# An Antibody Fv Against an Alphaproteobacterial Host Cell Attachment Protein

Let's begin with an arginine. It stood on a helix of our target, a host cell attachment protein from Alphaproteobacteria, and in the starting model the antibody met it in two ways: aromatic rings lay against it, and a glutamate answered its charge. Nobody measured binding here, so every structure and outcome came from a computational prediction.

This was the target: MQIPKGATVAVLDGQKLSLFHNTGDEANPSLTAAPTPAIDTDNKSGGVGHPSSSANPADSQQDEDGFTAGIADVLNKRAIEGKLKDLIVVAAPRALGELRKHYHQKLKDVLVGELSKDLTGHTSDDIQKAIAAA

And this was the starting Fv: VH: EVQLVQSGAEVKKPGASVKVSCKASGYSFTLYLMHWVRQAPGQGLEWIGGIIIDKGETFYRRKFQGRVTMTADTSTSTVYMELSSLRSEDTAVYYCARGIWGGGWFFYWGQGTLVTVSS VL: DVQVTQSPSSLSASVGDRVTITCRSSESLLNEDGLNKLSWYLHKPGKAPQLLIYEASFLDSGVPDRFSGSGSGTDFTLTISSLQPEDFATYYCQQGYTYPWTFGQGTKVEIK

This is the structural model for those sequences.
């Protein structure tokens, strides 16, 4: 699949998020890292959020689902506000499944494609090659 | 908001052709595929084929090859499906449908176009 | 071509009943990324089909959570946990594993 000019590429697993923008064009893409937003996980995991003075380790399934729900909140908000144009999601299979539960209709409207692979920590060149081969 | 708006109902005689349009709005038209699905009266859903918009590449179910042509006009964001040598069995509601790359399903559907083939 | 076959072809049920529809594929729909390429639609006369479930188990946004999907490989199930009056319709499974995309023959659900 081609990466649209100005597209956002979100690369995630249950613990990490990387955002990229294609600052090139479809023929000569150039994925430029974008700032990673703070992800609020505490009010997304199955109910009422509460502040915690002693954080639990972030390696449980509930913590990963909360992180992924927090990612969806950020992307949904950007889509609703018209600040997200043409989205490609690259996500580890479990994280992609959880993310899909939280897609707002406005996010679905701009979703170009999904790639079910864990490419967090990969270079922008690796990510670009994986999307192109898909 | 993604919308797919199709042309109106058509009545045709056997041996004629029909051209159904599907005007897309609310998204980046050239980044997607468009598919066509039909339902004859009392029958299930049948996939006809699709078109890769930016390349104009088409792929058709074998039973329709030679009778169906799909085209896209990027200046009007409109996809066309033309079915020739019409038979009474081609009486159906025809739908355009859009999904995502890497998908295999259809998130968005046009409202449908009834094509009636009768003597 | 990959064939998908639904069972039953029709059923009658009361509001509040649990309804189960099965879909069997002639070939495995599990791709190399571990995704089952089967989807479920609801279709009412005079309306466009409505996506309910994609990739076997993922609920489309805005679809009520009384709908669920399960299964892998060749055998898949759509479940309506508590049937509502608006759920009378014909239900279709669809494989998106390989072209041509193919639909099941449909399951008509009638409300008593």
């Amino acid at each position: 699949m081609q990466i649209p000019k100005g597209a956002t590429v979100a690369v995630l697993d249950g613990q990490k998020l990387s955002l990229f923008h294609n600052t090139g064009d479809e023929a000569n893409p150039s994925l430029t890292a974008a700032p990673t937003p703070a992800i609020d996980t505490d009010n997304k995991s199955g109910g009422v959020g509460h502040p915690s003075s002693s954080a639990n380790p972030a390696d449980s399934q509930q913590d990963e689902d909360g992180f992924t729900a927090g990612i969806a909140d950020v992307l949904n908000k950007r889509a609703i506000e018209g600040k997200l144009k043409d989205l490609i999601v690259v996500a580890a299979p479990r994280a992609l499944g959880e993310l899909r539960k939280h897609y707002h209709q406005k996010l679905k409207d701009v979703l170009v494609g999904e790639l079910s692979k864990d490419l967090t920590g990969h270079t922008s060149d690796d990510i670009q090659k994986a999307i192109a081969a898909a | 908001e993604v919308q797919l708006v199709q042309s109106g109902a058509e009545v045709k005689k056997p041996g004629a052709s029909v051209k159904v349009s599907c005007k897309a709005s609310g998204y980046s038209f050239t980044l997607y595929l468009m598919h066509w699905v039909r339902q004859a009266p009392g029958q299930g859903l049948e996939w006809i084929g699709g078109i890769i918009i930016d390349k104009g590449e088409t792929f058709y179910r074998r039973k329709f090859q030679g009778r169906v042509t799909m085209t896209a006009d990027t200046s009007t964001s409109t996809v066309y499906m033309e079915l020739s040598s019409l038979r009474s069995e081609d009486t159906a509601v025809y739908y355009c449908a859009r999904g995502i790359w890497g998908g295999g399903w259809f998130f968005y559907w046009g409202q449908g176009t009834l094509v009636t083939v009768s003597s | 071509d990959v064939q998908v076959t639904q069972s039953p072809s029709s059923l009658s049920a009361s509001v509040g009943d649990r309804v189960t529809i099965t879909c069997r594929s002639s070939e495995s729909l599990l791709n190399e990324d571990g995704l089952n390429k089967l989807s479920w639609y609801l279709h009412k006369p005079g309306k466009a089909p409505q996506l309910l479930i994609y990739e076997a188990s993922f609920l489309d946004s805005g679809v009520p959570d009384r709908f669920s999907g399960s299964g892998s490989g060749t055998d898949f199930t759509l479940t309506i946990s508590s049937l509502q009056p608006e759920d009378f319709a014909t239900y279709y499974c669809q494989q998106g594993y390989t072209y041509p995309w193919t639909f099941g023959q449909g399951t008509k659900v009638e409300i008593k």

I'll label antibody residues VH or VL, numbered sequentially along each chain rather than by an antibody scheme. Residues without that label belong to the target. In each round, a script made one edit to the running best, and the variant was ranked against it.

## The VH loops along the target's K108 to E114 stretch

Round one was VH Y27H, in CDR-H1. Under this edit, the predicted interface became weaker, so the starting design remained the running best. The tyrosine had only grazed D109, and the histidine variant could not be placed with confidence. So light a contact hardly explained the loss, though the larger ring may have supported the loop's shape.

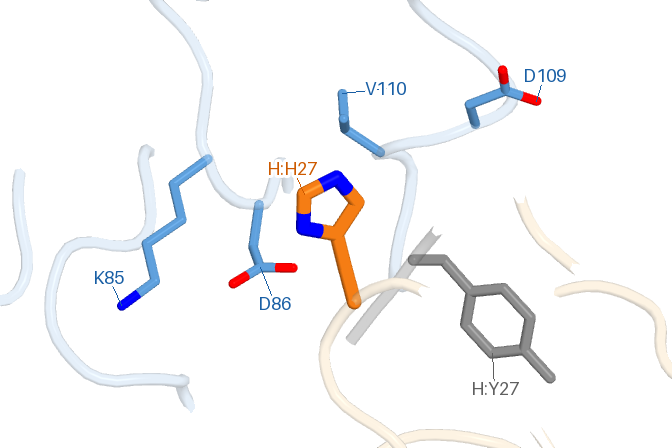
VH Y27H, with the old side chain in gray, the new one in orange, and target residues K85, D86, D109 and V110 in blue. These views use one predicted model apiece and draw its polar contacts as dashes; the text counts only contacts that most of the models share.

Round two took us to CDR-H3. Given VH F107Q, the model expected diminished binding. The phenylalanine had rested against K108, on a target helix, whereas glutamine yielded no reliable pose. Remember that lysine carries its charge at the end of a hydrocarbon stem. A ring probably suited that stem better than a flexible, polar amide did.

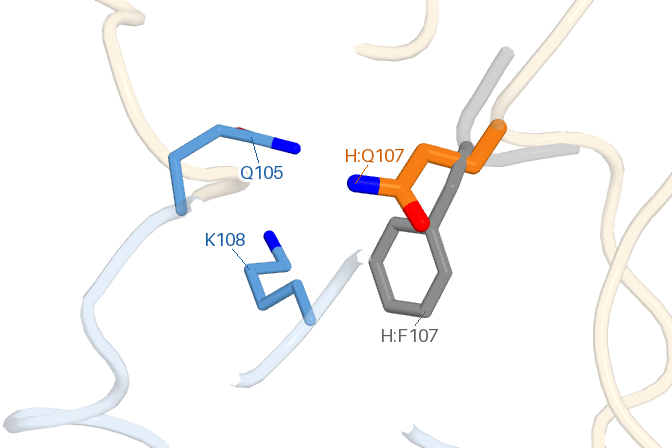
VH F107Q, shown with target residues Q105 and K108.

When VH I100E was introduced in round three, the modelled complex was weaker. This CDR-H3 isoleucine had nestled against L111, V112 and E114, where a target loop ran into a strand. The glutamate variant gave no dependable structure, but the chemistry suggested a reason: it would have brought a negative charge up to a greasy patch, next to the already acidic E114.

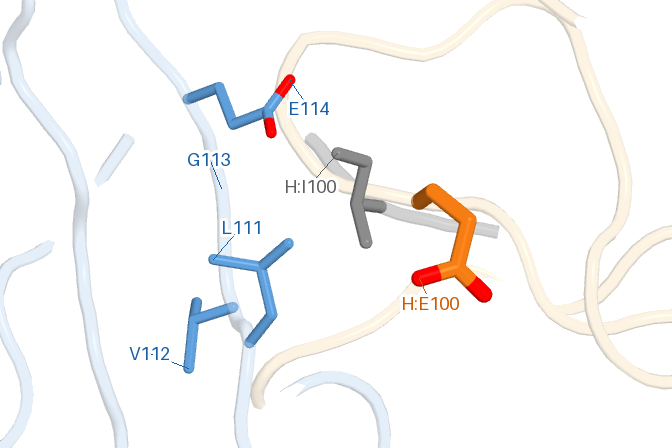
VH I100E laid onto the earlier design's pose, with target residues L111, V112, G113 and E114.

In round four, the VH F107Y edit left predicted affinity about where it was. Tyrosine leaned on K108 just as phenylalanine had. Set beside the glutamine result, this suggested that the ring was the useful part and the hydroxyl added little. The running best kept its phenylalanine.

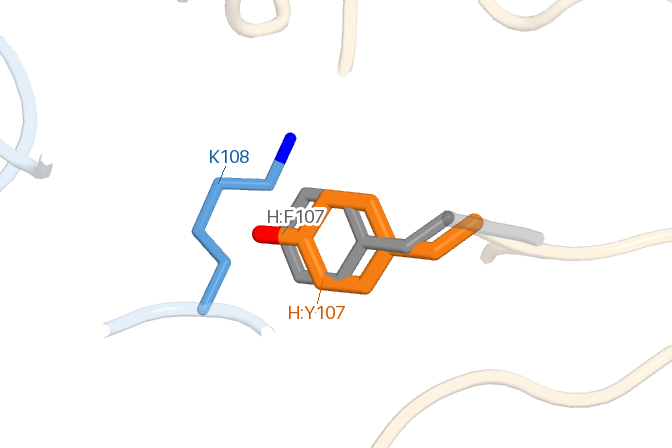
VH F107Y, shown with target residue K108.

Round five moved one residue along CDR-H3. The computed interaction of the VH Y108L variant lost strength against the running best. The tyrosine had hydrogen-bonded to Q105 and D109, reaching the backbone of D109 as well. A leucine side chain can make no such bonds, which may have been the cost in this design, although the variant's pose was too uncertain to inspect.

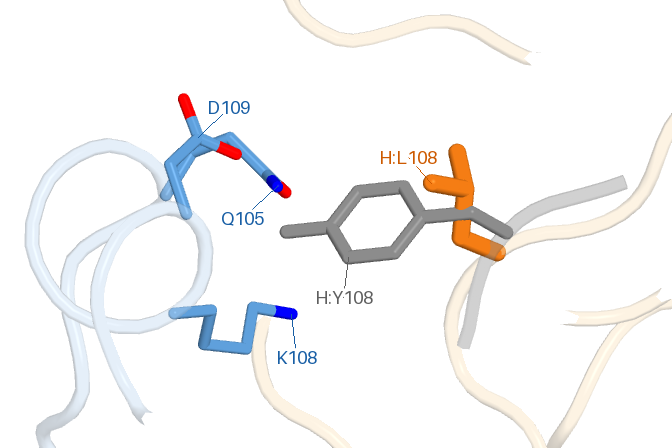
VH Y108L, shown with target residues Q105, K108 and D109.

## The helical surface from P93 to D109

Round six brought us to our arginine, R100. The VL Y54R variant was predicted to bind much like the running best, and it was not kept. The framework tyrosine had lain against R100. Arginine preserved that packing and added a hydrogen bond to the R100 backbone, but it also put like charges close together. Nearby, VL S61 gained a hydrogen bond to the backbone of Y103, while VL F58 lost touch with R100. Plausibly, the gains and costs cancelled.

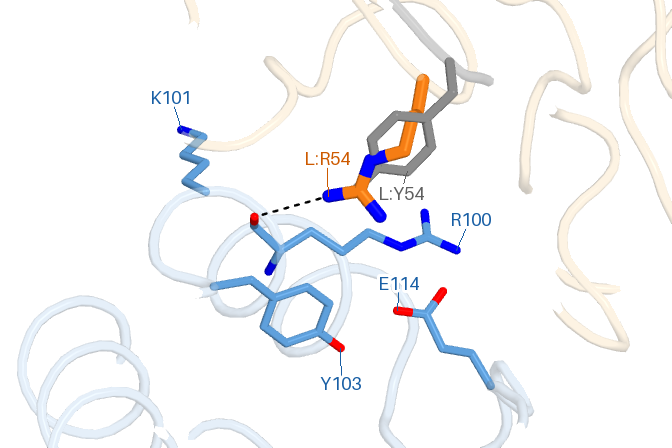
VL Y54R, shown with target residues R100, K101, Y103 and E114.

Under VH Y108V, in round seven, the modelled interface became weaker. Where tyrosine had bonded to Q105 and D109, valine offered a short, nonpolar side chain, and no trustworthy pose emerged. As with leucine, the missing polar contacts were a reasonable suspect in this design.

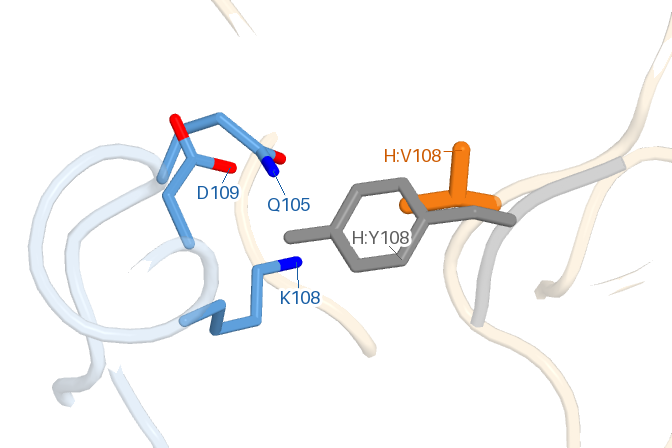
VH Y108V, shown with target residues Q105, K108 and D109.

Round eight was VL L35F, in CDR-L1. Given this edit, the model expected improved binding, and the variant became the running best. Leucine had merely brushed S116. Phenylalanine settled against that strand residue and against P93 and L96 on a helix, so the broader ring seemed to cover hydrophobic surface that leucine had missed. The neighbors shifted too. VL D33 traded its salt bridge with K117 for a hydrogen bond to S116, and VH W101 lost its backbone hydrogen bond with E114. Notice that the variant came out ahead even while giving up some contacts.

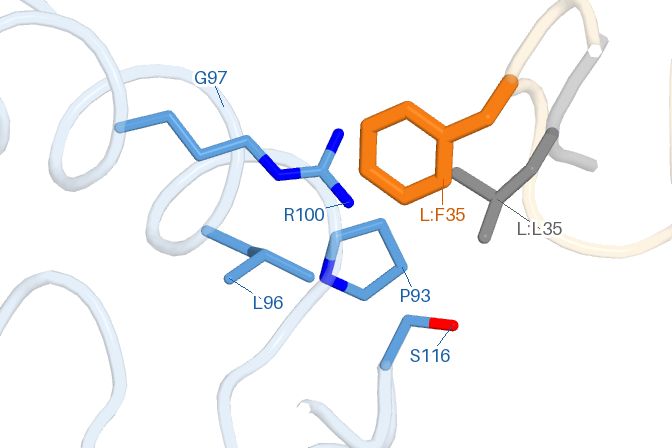
VL L35F, shown with target residues P93, L96, G97, R100 and S116.

## CDR-H1 and the strand at D86

When VH S28T was introduced in round nine, on top of VL L35F, the predicted complex was essentially no different. Serine had hydrogen-bonded to D86, and threonine did the same. Both carry a hydroxyl, and the extra methyl apparently found little to do. Serine stayed.

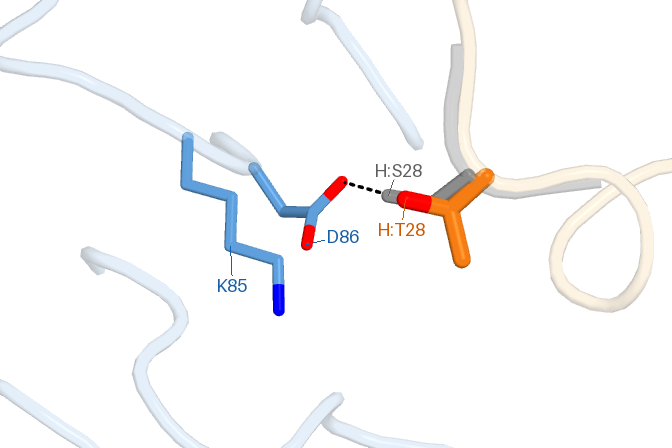
VH S28T, shown with target residues K85 and D86.

## Around the target's R100 and K108

In round ten, the VL Y54N edit severely compromised predicted affinity. Tyrosine had packed against R100, and with asparagine the model could not settle on a pose. Why had arginine been tolerated here? One reading was reach: tyrosine and arginine are both long enough to lay a flat group against R100, while asparagine is much shorter.

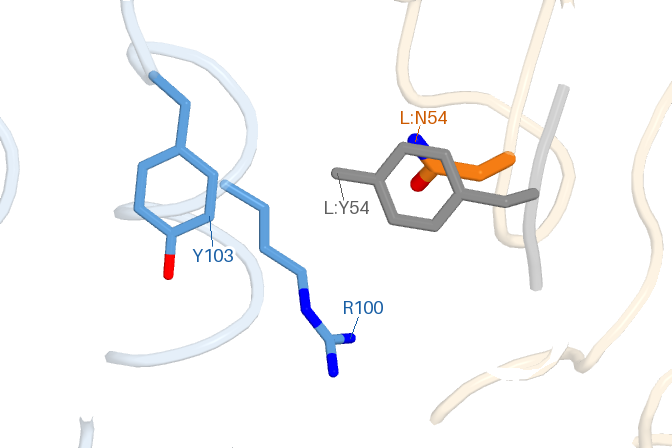
VL Y54N, shown with target residues R100 and Y103.

Round eleven was VL F58T, in CDR-L2, and the modelled interaction lost strength against the running best. Phenylalanine had covered both G97 and R100, but threonine touched only R100. Glycine has no side chain, so it leaves a shallow spot on a helix where a ring can lie, and uncovering that spot was the likely cost. VH W101 regained its backbone bond with E114, evidently without making up the difference.

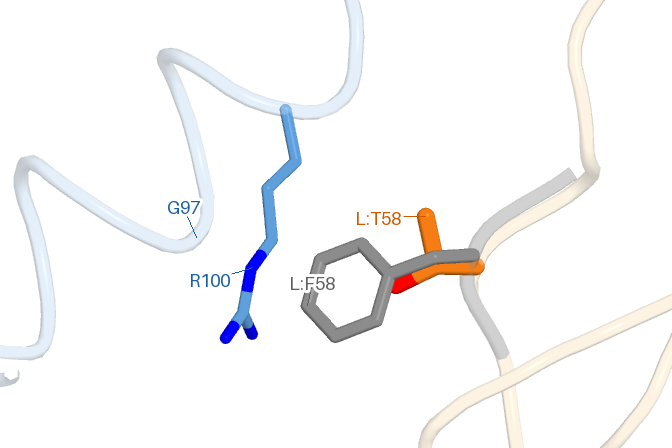
VL F58T, shown with target residues G97 and R100.

In round twelve, the VL D60L variant was predicted to be a far weaker binder than the running best. This CDR-L2 aspartate had formed a salt bridge with K108, and the leucine variant had no convincing placement. Leucine is similarly branched but uncharged, which pointed to the lost charge pairing as the cause.

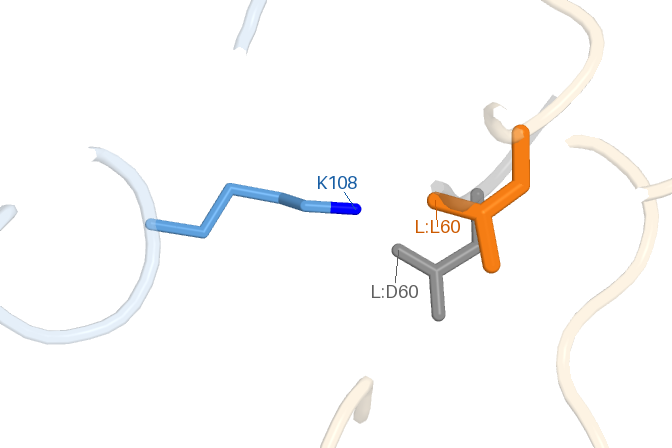
VL D60L, shown with target residue K108.

Under VL F58R, in round thirteen, the computed interface became weaker. The ring that had covered G97 and R100 was gone, and the new contacts could not be read reliably. Repulsion from R100 may have contributed. But uncharged threonine had also fallen short, so the simpler inference was that this position favored the ring. The running best still carried only VL L35F.

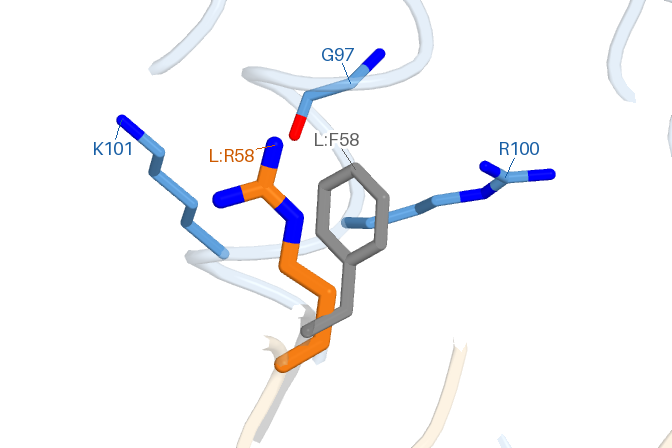
VL F58R, shown with target residues G97, R100 and K101.

Round fourteen repeated VH Y108L, now with VL F35 in place. Given this edit, the model expected roughly unaltered binding, and tyrosine was retained. The tyrosine had hydrogen-bonded to Q105 and D109, while leucine held no consistent contact. Elsewhere, VH W101 recovered its backbone bond with E114, and VH I100 lost its packing against G113 and E114.

You'll recall that the same edit had ranked worse in round five. This time the tyrosine already lacked its bond to the D109 backbone, so perhaps there was less to lose, and the recovered bond may have compensated. The effect of an edit could evidently depend on the design that received it.

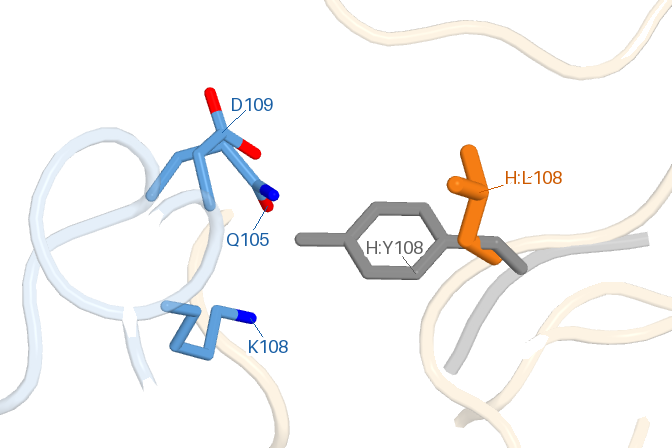
VH Y108L, drawn with Q105, K108 and D109 of the target.

## The target's N-terminal loop

When VH D54Y was introduced into CDR-H2 in round fifteen, the predicted complex was much tighter, and this variant became the running best. Aspartate had scarcely reached Q2, whereas tyrosine lay against it. A ring offers a broad face to a glutamine, and removing a charge that is costly to shield from water may also have helped. Still, the visible change was modest for so large an effect.

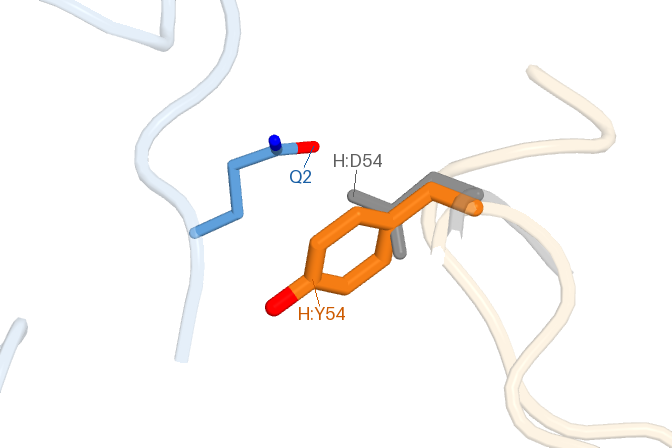
VH D54Y, shown with target residue Q2.

In round sixteen, the VH L31A edit in CDR-H1 greatly boosted predicted affinity, and it too was carried forward. Leucine had touched P4 and V112, and alanine kept only V112. The contacts alone did not explain the gain. Possibly the leucine had crowded the N-terminal loop, and a methyl group let the surfaces meet more comfortably.

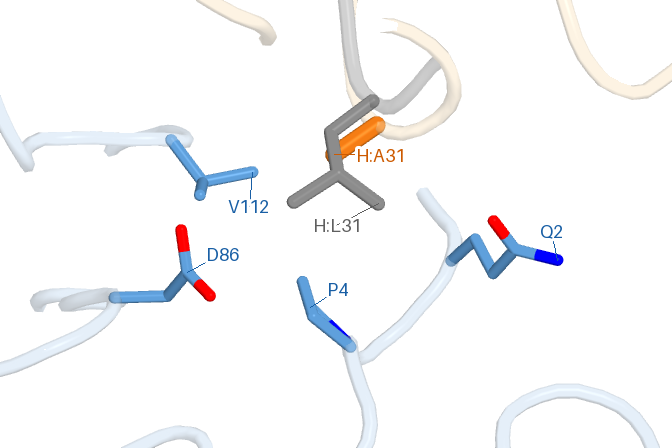
VH L31A, shown with target residues Q2, P4, D86 and V112.

## The whole interface

The best design in the series combined VL L35F, VH D54Y and VH L31A. It ranked far above the start, and its interface was predicted with confidence.

This was its sequence: VH: EVQLVQSGAEVKKPGASVKVSCKASGYSFTAYLMHWVRQAPGQGLEWIGGIIIYKGETFYRRKFQGRVTMTADTSTSTVYMELSSLRSEDTAVYYCARGIWGGGWFFYWGQGTLVTVSS VL: DVQVTQSPSSLSASVGDRVTITCRSSESLLNEDGFNKLSWYLHKPGKAPQLLIYEASFLDSGVPDRFSGSGSGTDFTLTISSLQPEDFATYYCQQGYTYPWTFGQGTKVEIK

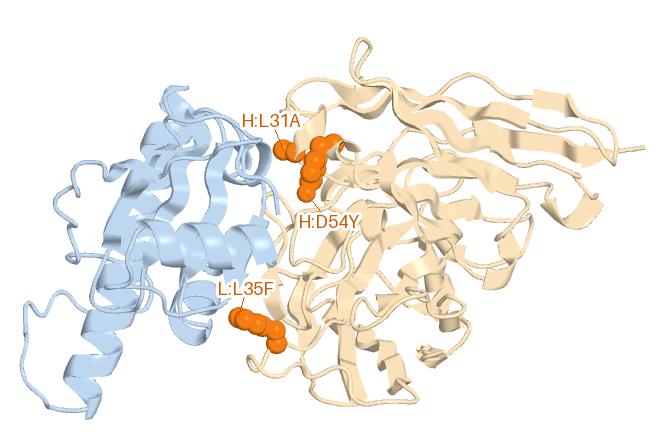
The whole final complex, with the target in pale blue, the binder in pale orange, and the side chains that differ from the start as orange spheres.

So what did this target want from a binder? Along its helices, the predictions favored broad side chains: phenylalanine at VL 35 over P93 and L96, a ring at VL 58 over G97 and R100, and a long residue, tyrosine or arginine, at VL 54 against R100. At K108 they favored both a ring at VH 107 and an acid at VL 60. On the target's loops, they favored hydrophobic isoleucine at VH 100 against L111 and V112, tyrosine at VH 54 against Q2, and a small alanine at VH 31.

Serine and threonine served about equally at VH 28, opposite D86. Tyrosine was the safest choice at VH 108, though its advantage depended on the rest of the design. The backbone pairing of VH W101 with V112 and E114 and the salt bridge from VL E55 to R100 also featured in the final model, but neither position was edited.

The predictions argued against putting an acid at VH 100, replacing VH Y27 with histidine, or giving up the rings at VH 107 and VL 58. They argued most strongly against shortening VL Y54 to asparagine and against swapping the charge of VL D60 for leucine.